Variants of a minibinder against bacterial ATP synthase subunit delta

The target is bacterial ATP synthase subunit delta: MKGGTAAHRYAKALFGLAQDEHRHREVRVELENLVSLFEGSRELRDTLLTPLHPAAERKSALRAISGGASTSALVQNFVSYLIDQRRLIDFGAIADAYGEFADEAEGMVTAEIVAASPLDDRRKDRLRRALSERTGQEVRLEIEVDPALIGGAVAKVGDLVFDGSLRTQLGQLRAALTGTGTSVTKGS

The starting design is an 87-residue minibinder: SQVEKEHYGNFRKLVMGDIDAIAPKNEEIAQRLIDLMAELKAKIEEIKEKYKDDPEAQESELIKLFIAMRVKRQAILDDYAEILANQ

The structures and the changes in binding are all computed predictions, with nothing measured in the lab.

1. The histidine 7 to leucine mutant is predicted to bind worse than the reference, meaning the best design so far, here the starting one. His7, on the binder's first helix, rests against target Tyr81 and Gln85 and hydrogen-bonds to both. Leucine cannot make those bonds, a plausible cost, though the mutant has no reliable placement on the target to confirm it.

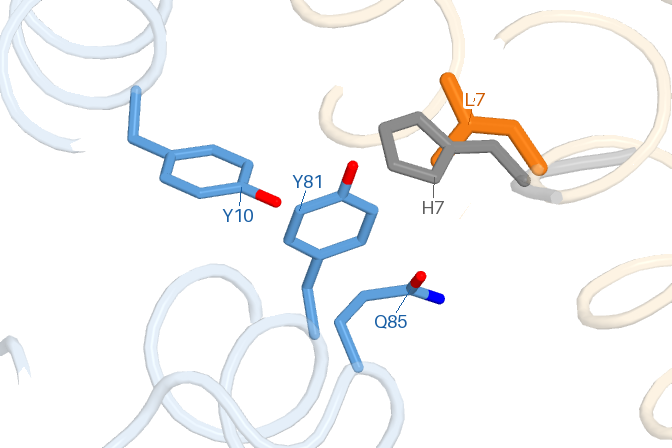
Histidine 7 to leucine, with the old side chain gray, the new one orange, and target Tyr10, Tyr81 and Gln85 blue. In every panel, a dashed line is a polar contact in that particular model; the discussion ignores those that don't recur across predictions.

2. Changing asparagine 10 to lysine has essentially no effect on predicted binding. Binder Asn10 only grazes target Asp84 and Gln85, and lysine merely brushes Asp84 without forming a salt bridge. The reference keeps asparagine.

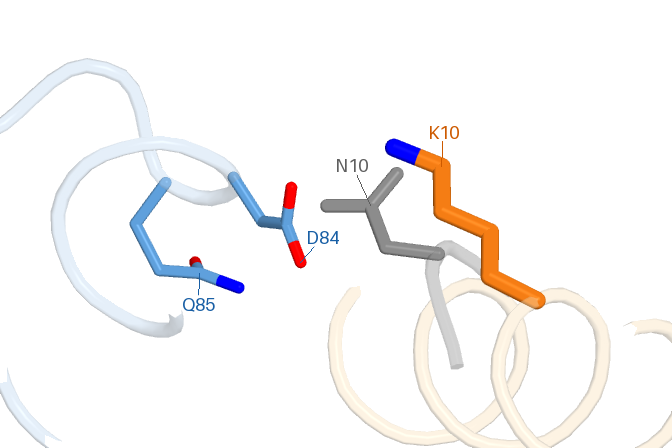
Asparagine 10 to lysine, beside target Asp84 and Gln85.

3. Arginine 70 to glutamine with glutamine 74 to threonine is predicted to give weaker binding. On the binder's third helix, Arg70 lies against target Asn77 and Tyr81 and forms a salt bridge with Asp84, while Gln74 just reaches Asn77. Losing the charge pair may matter, but the bound arrangement is uncertain and the two edits cannot be separated.

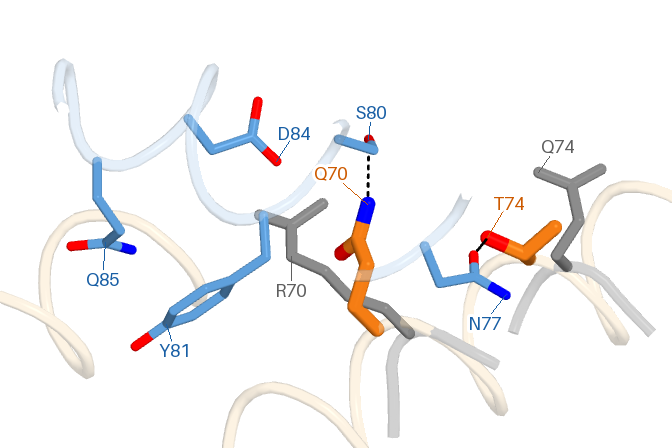
Arginine 70 to glutamine and glutamine 74 to threonine, near target Asn77, Tyr81 and Asp84.

4. Arginine 70 to tryptophan leaves the binder's modelled hold looser than the reference's. The salt bridge to target Asp84 is no longer possible, and no dependable complex emerges. The bulky double ring may fit poorly beside target Tyr81.

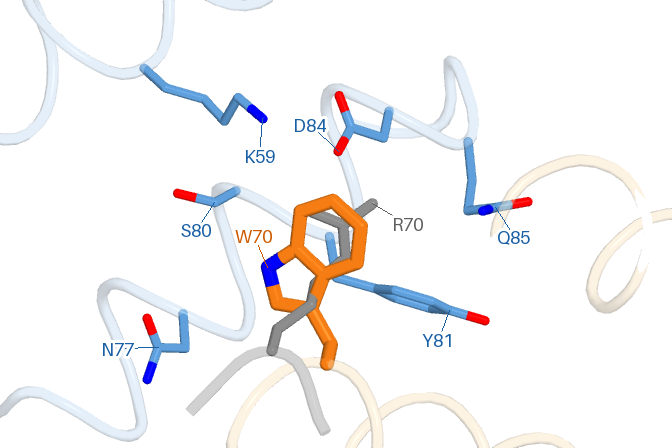
Arginine 70 to tryptophan, among target Lys59, Asn77, Tyr81 and Asp84.

5. The computed effect of glutamine 74 to histidine is strongly detrimental. Binder Gln74 makes only glancing contact with target Asn77, and the mutant cannot be placed with confidence, so the contacts do not explain a loss this large.

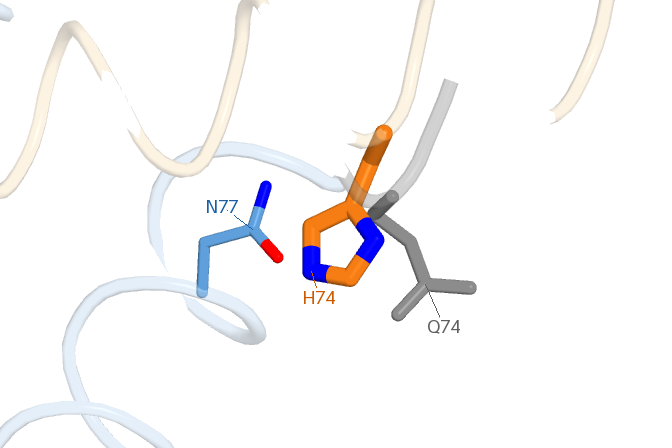
Glutamine 74 to histidine, next to target Asn77.

6. The outcome of arginine 70 to tyrosine is a large predicted gain in binding. Tyrosine keeps arginine's contacts with target Tyr81 and Asp84, trades Asn77 for Ser80, and replaces the salt bridge with a hydrogen bond to Asp84. A single ring tipped with a hydroxyl seems to suit this spot, offering a flat packing surface and a partner for the carboxylate. This mutant becomes the reference.

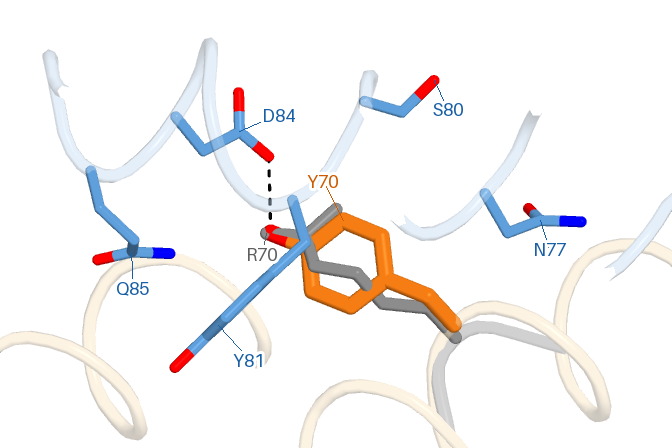
Arginine 70 to tyrosine, with target Ser80, Tyr81 and Asp84.

7. The mutant combining glutamate 59 to tyrosine and isoleucine 63 to leucine is predicted to outperform the reference. Binder Tyr59 still leans on target Arg9, and the salt bridge that Glu59 made to it passes to binder Glu56. Leu63 retains isoleucine's contacts with target Arg9, Tyr10 and Ala13 but lets go of Tyr81, as does binder Phe66. Elsewhere, binder Ser60 and Lys64 pick up target Lys12 and Gly16 respectively, while binder Asn10 loses hydrogen bonds to target Gln85 and the Asp84 backbone. Closer seating along the target helix bearing Arg9 may outweigh those losses, though neither edit can take the credit alone. Both carry forward.

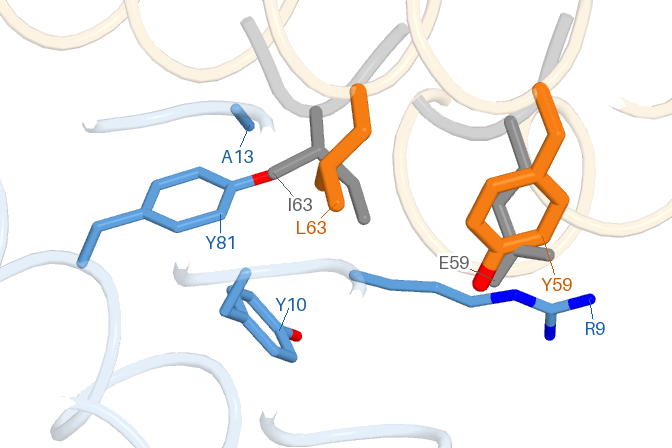
Glutamate 59 to tyrosine and isoleucine 63 to leucine, with target Arg9, Tyr10, Ala13 and Tyr81.

8. Isoleucine 67 to lysine, together with valine 71 to leucine, greatly weakens predicted binding. Binder Ile67 nestles among target Leu17, Phe78 and Tyr81, and Val71 meets target Asn77. Burying a charge in that hydrophobic patch is the obvious suspect, but there is no trustworthy structure of the mutant complex, and the leucine may contribute.

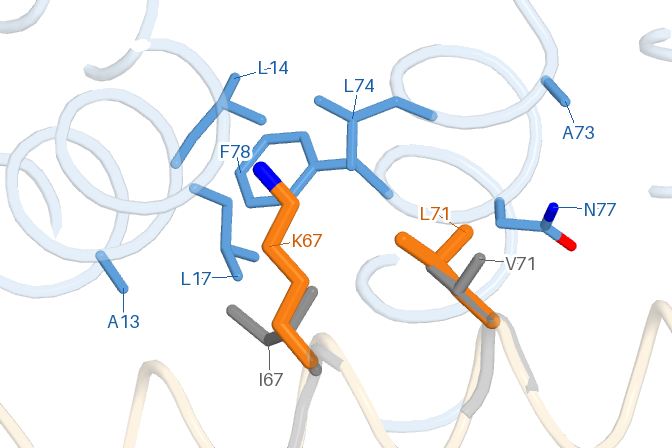
Isoleucine 67 to lysine and valine 71 to leucine, laid onto the reference's pose near target Leu17, Leu74, Asn77 and Phe78.

9. With alanine 68 to methionine, binding is expected to get weaker. Binder Ala68 scarcely reaches target Leu17, whereas methionine settles against it. The added contact does not account for the loss, though confining a long, flexible side chain may cost more than it returns.

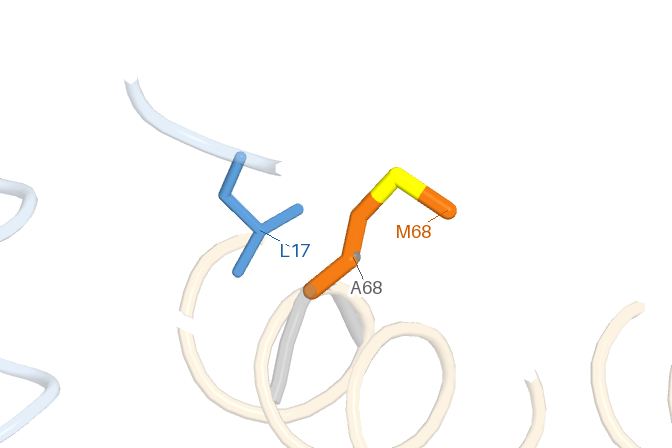
Alanine 68 to methionine, beside target Leu17.

10. Glutamate 27 to proline leaves the predicted hold about as it is. The position lies in the binder's second helix, and neither residue makes lasting contact with the target. The edit is not kept.

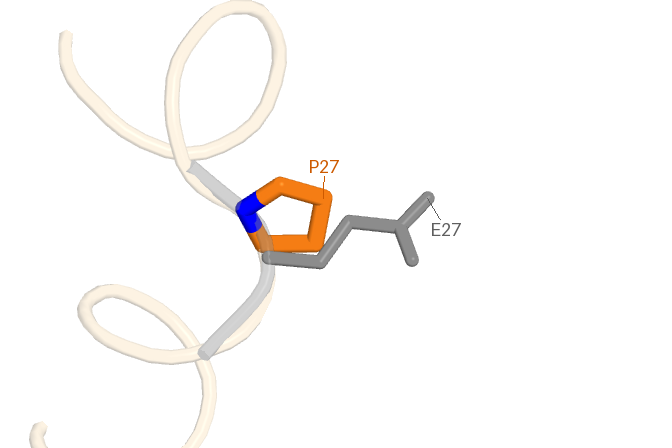
Glutamate 27 to proline, with no target residue close enough to draw.

11. The modelled effect of leucine 14 to tyrosine plus valine 71 to glutamate is severely unfavorable. Binder Leu14 only skims target Asp84, while Val71 sits against target Asn77. The mutant's position is unresolved, so crowding by the ring and the cost of stripping water from glutamate both remain guesses.

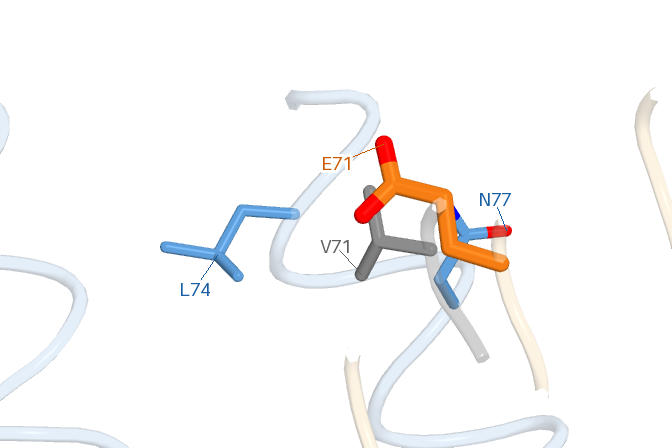
Valine 71 to glutamate, near target Leu74 and Asn77.

12. Lysine 64 to phenylalanine with glutamine 74 to histidine brings a large predicted loss of binding. Binder Lys64 runs along target Ala13, Gly16 and Leu17 and ends in a salt bridge with Asp20, which phenylalanine cannot make. In this reference, binder Gln74 rests on target Asn77. No convincing complex emerges, and since the histidine alone is predicted to be very damaging in mutant 5, the phenylalanine's share is unknown.

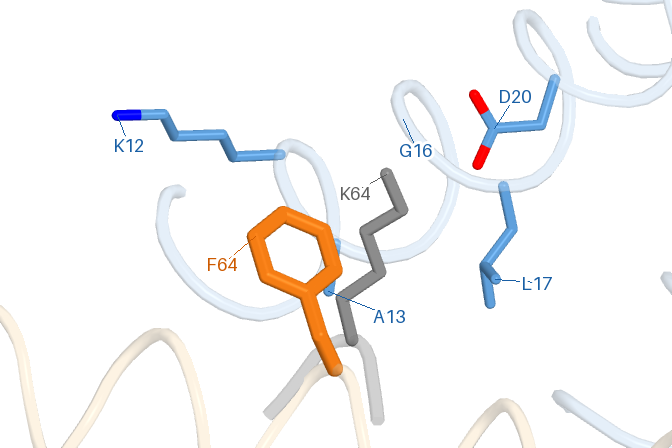
Lysine 64 to phenylalanine, with target Ala13, Gly16, Leu17 and Asp20.

13. The mutant carrying histidine 7 to tryptophan and valine 71 to serine is computed to bind far worse than the reference. Here binder His7 touches target Tyr10, Tyr81 and Gln85 and hydrogen-bonds to Tyr81. Tryptophan may be too large for that niche, and serine offers target Asn77 less surface than valine does, but the new contacts are too uncertain to judge either idea.

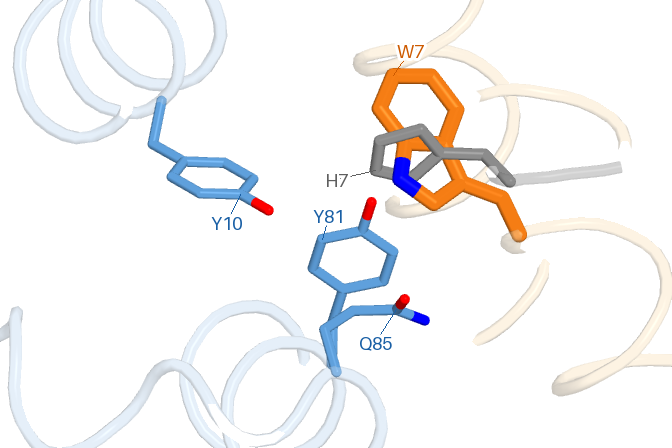
Histidine 7 to tryptophan, among target Tyr10, Tyr81 and Gln85.

14. Serine 60 to isoleucine improves predicted binding. Serine contacts only target Lys12, whereas isoleucine spans Arg9 and Lys12. Both target residues have long hydrocarbon stems beneath their charges, and a branched nonpolar side chain probably covers these well. The edit joins the reference.

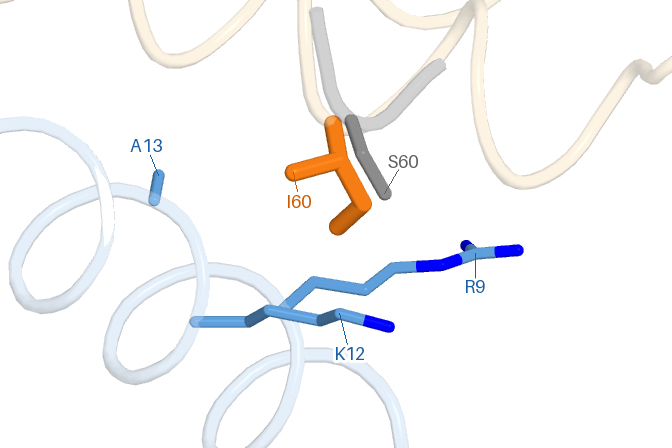
Serine 60 to isoleucine, with target Arg9, Lys12 and Ala13.

15. With tyrosine 70 to leucine, the predicted result is weaker binding. In this reference, binder Tyr70 hydrogen-bonds to target Lys59 and Asp84 and lies against Asn77, Ser80, Tyr81 and Asp84. Leucine keeps only Asn77 and Tyr81, and binder Gln74 slips off Asn77. New packing by binder Glu56, Ile60 and Leu63 apparently cannot make up for the missing ring and hydroxyl.

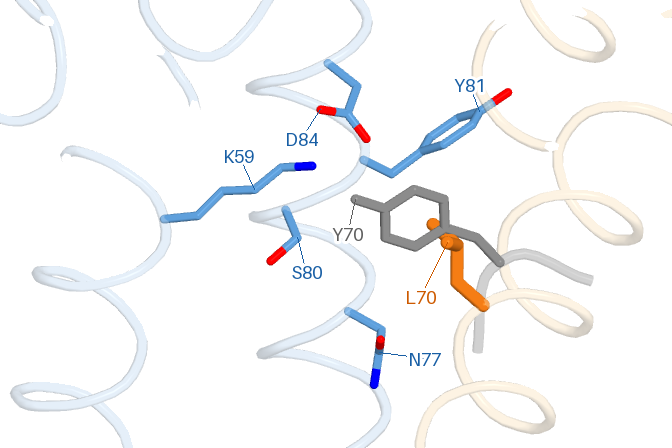
Tyrosine 70 to leucine, with target Lys59, Asn77, Ser80, Tyr81 and Asp84.

16. Leucine 63 to valine with tyrosine 70 to serine leaves the modelled grip far looser. Valine holds target Tyr10 and Ala13 but loses Arg9, and serine reduces tyrosine's whole network to a faint touch on target Tyr81. Although binder Leu14 now meets target Asp84, binder Lys64 loses its salt bridge to Asp20, and binder Arg73 approaches the like charge of target Lys59. Mutant 15 suggests that removing tyrosine explains part of the loss, but valine is not tested alone.

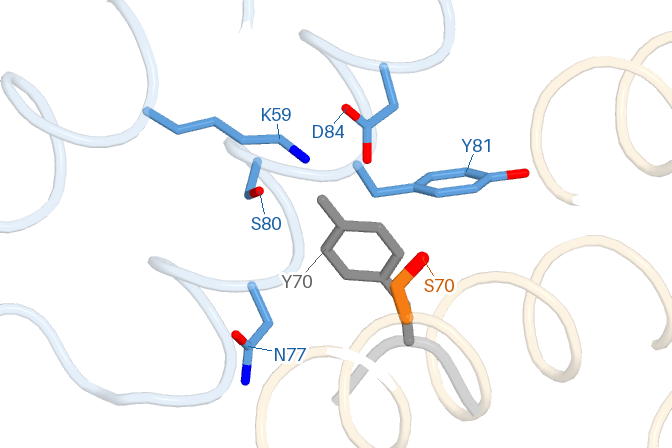
Tyrosine 70 to serine, near target Lys59, Tyr81 and Asp84.

17. The predicted effect of isoleucine 60 to arginine is highly detrimental. Arginine gives up isoleucine's contact with target Arg9 and, while still touching Lys12, brings its own positive charge close to that lysine's. Repulsion is the probable cause. Binder Lys64 also leaves target Gly16, and a new contact between binder Val71 and target Leu74 does not appear to compensate.

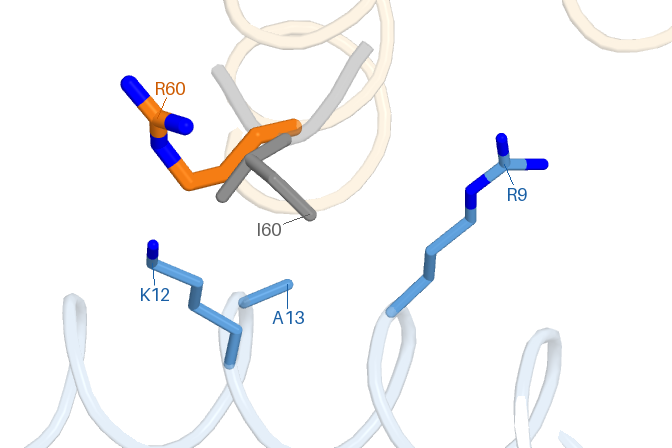
Isoleucine 60 to arginine, with target Arg9, Lys12 and Ala13.

The best design overall is mutant 14, predicted to bind far better than the start and with a confidently modelled interface. It carries glutamate 59 to tyrosine, serine 60 to isoleucine, isoleucine 63 to leucine and arginine 70 to tyrosine, all on the third helix.

Its sequence is: SQVEKEHYGNFRKLVMGDIDAIAPKNEEIAQRLIDLMAELKAKIEEIKEKYKDDPEAQYIELLKLFIAMYVKRQAILDDYAEILANQ

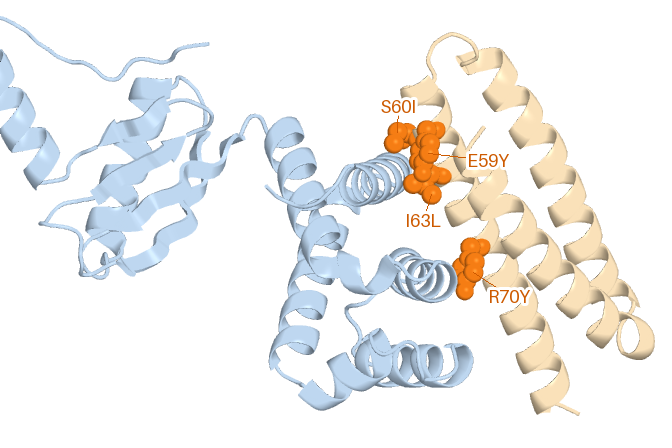
The final complex, with the target pale blue, the binder pale orange and the side chains that differ from the start as orange spheres.

The predictions favor a binder that lays its third helix across this target, with nonpolar residues in the middle and polar partners at the edges. The clearest preference is for tyrosine at binder position 70, its ring against target Tyr81 and its hydroxyl able to reach Lys59 and Asp84. Arginine, tryptophan and leucine all do less well there. Binder position 60 favors a nonpolar side chain over target Arg9 and Lys12, and Tyr59 and Leu63 are favored as a pair, with Glu56 answering the charge of Arg9. The best model also retains binder Ile67 in the target's Leu17, Phe78 and Tyr81 patch, Lys64 reaching target Asp20, Val71 and Gln74 against target Asn77, and His7 hydrogen-bonded to target Tyr81 and Gln85.

On the binder, the predictions argue against a positive charge at 60, histidine at 74, leucine at 7 and methionine at 68. Charges at 67 or 71, and bulky rings at 7, 14 or 64, also look risky, though that evidence comes only from paired edits.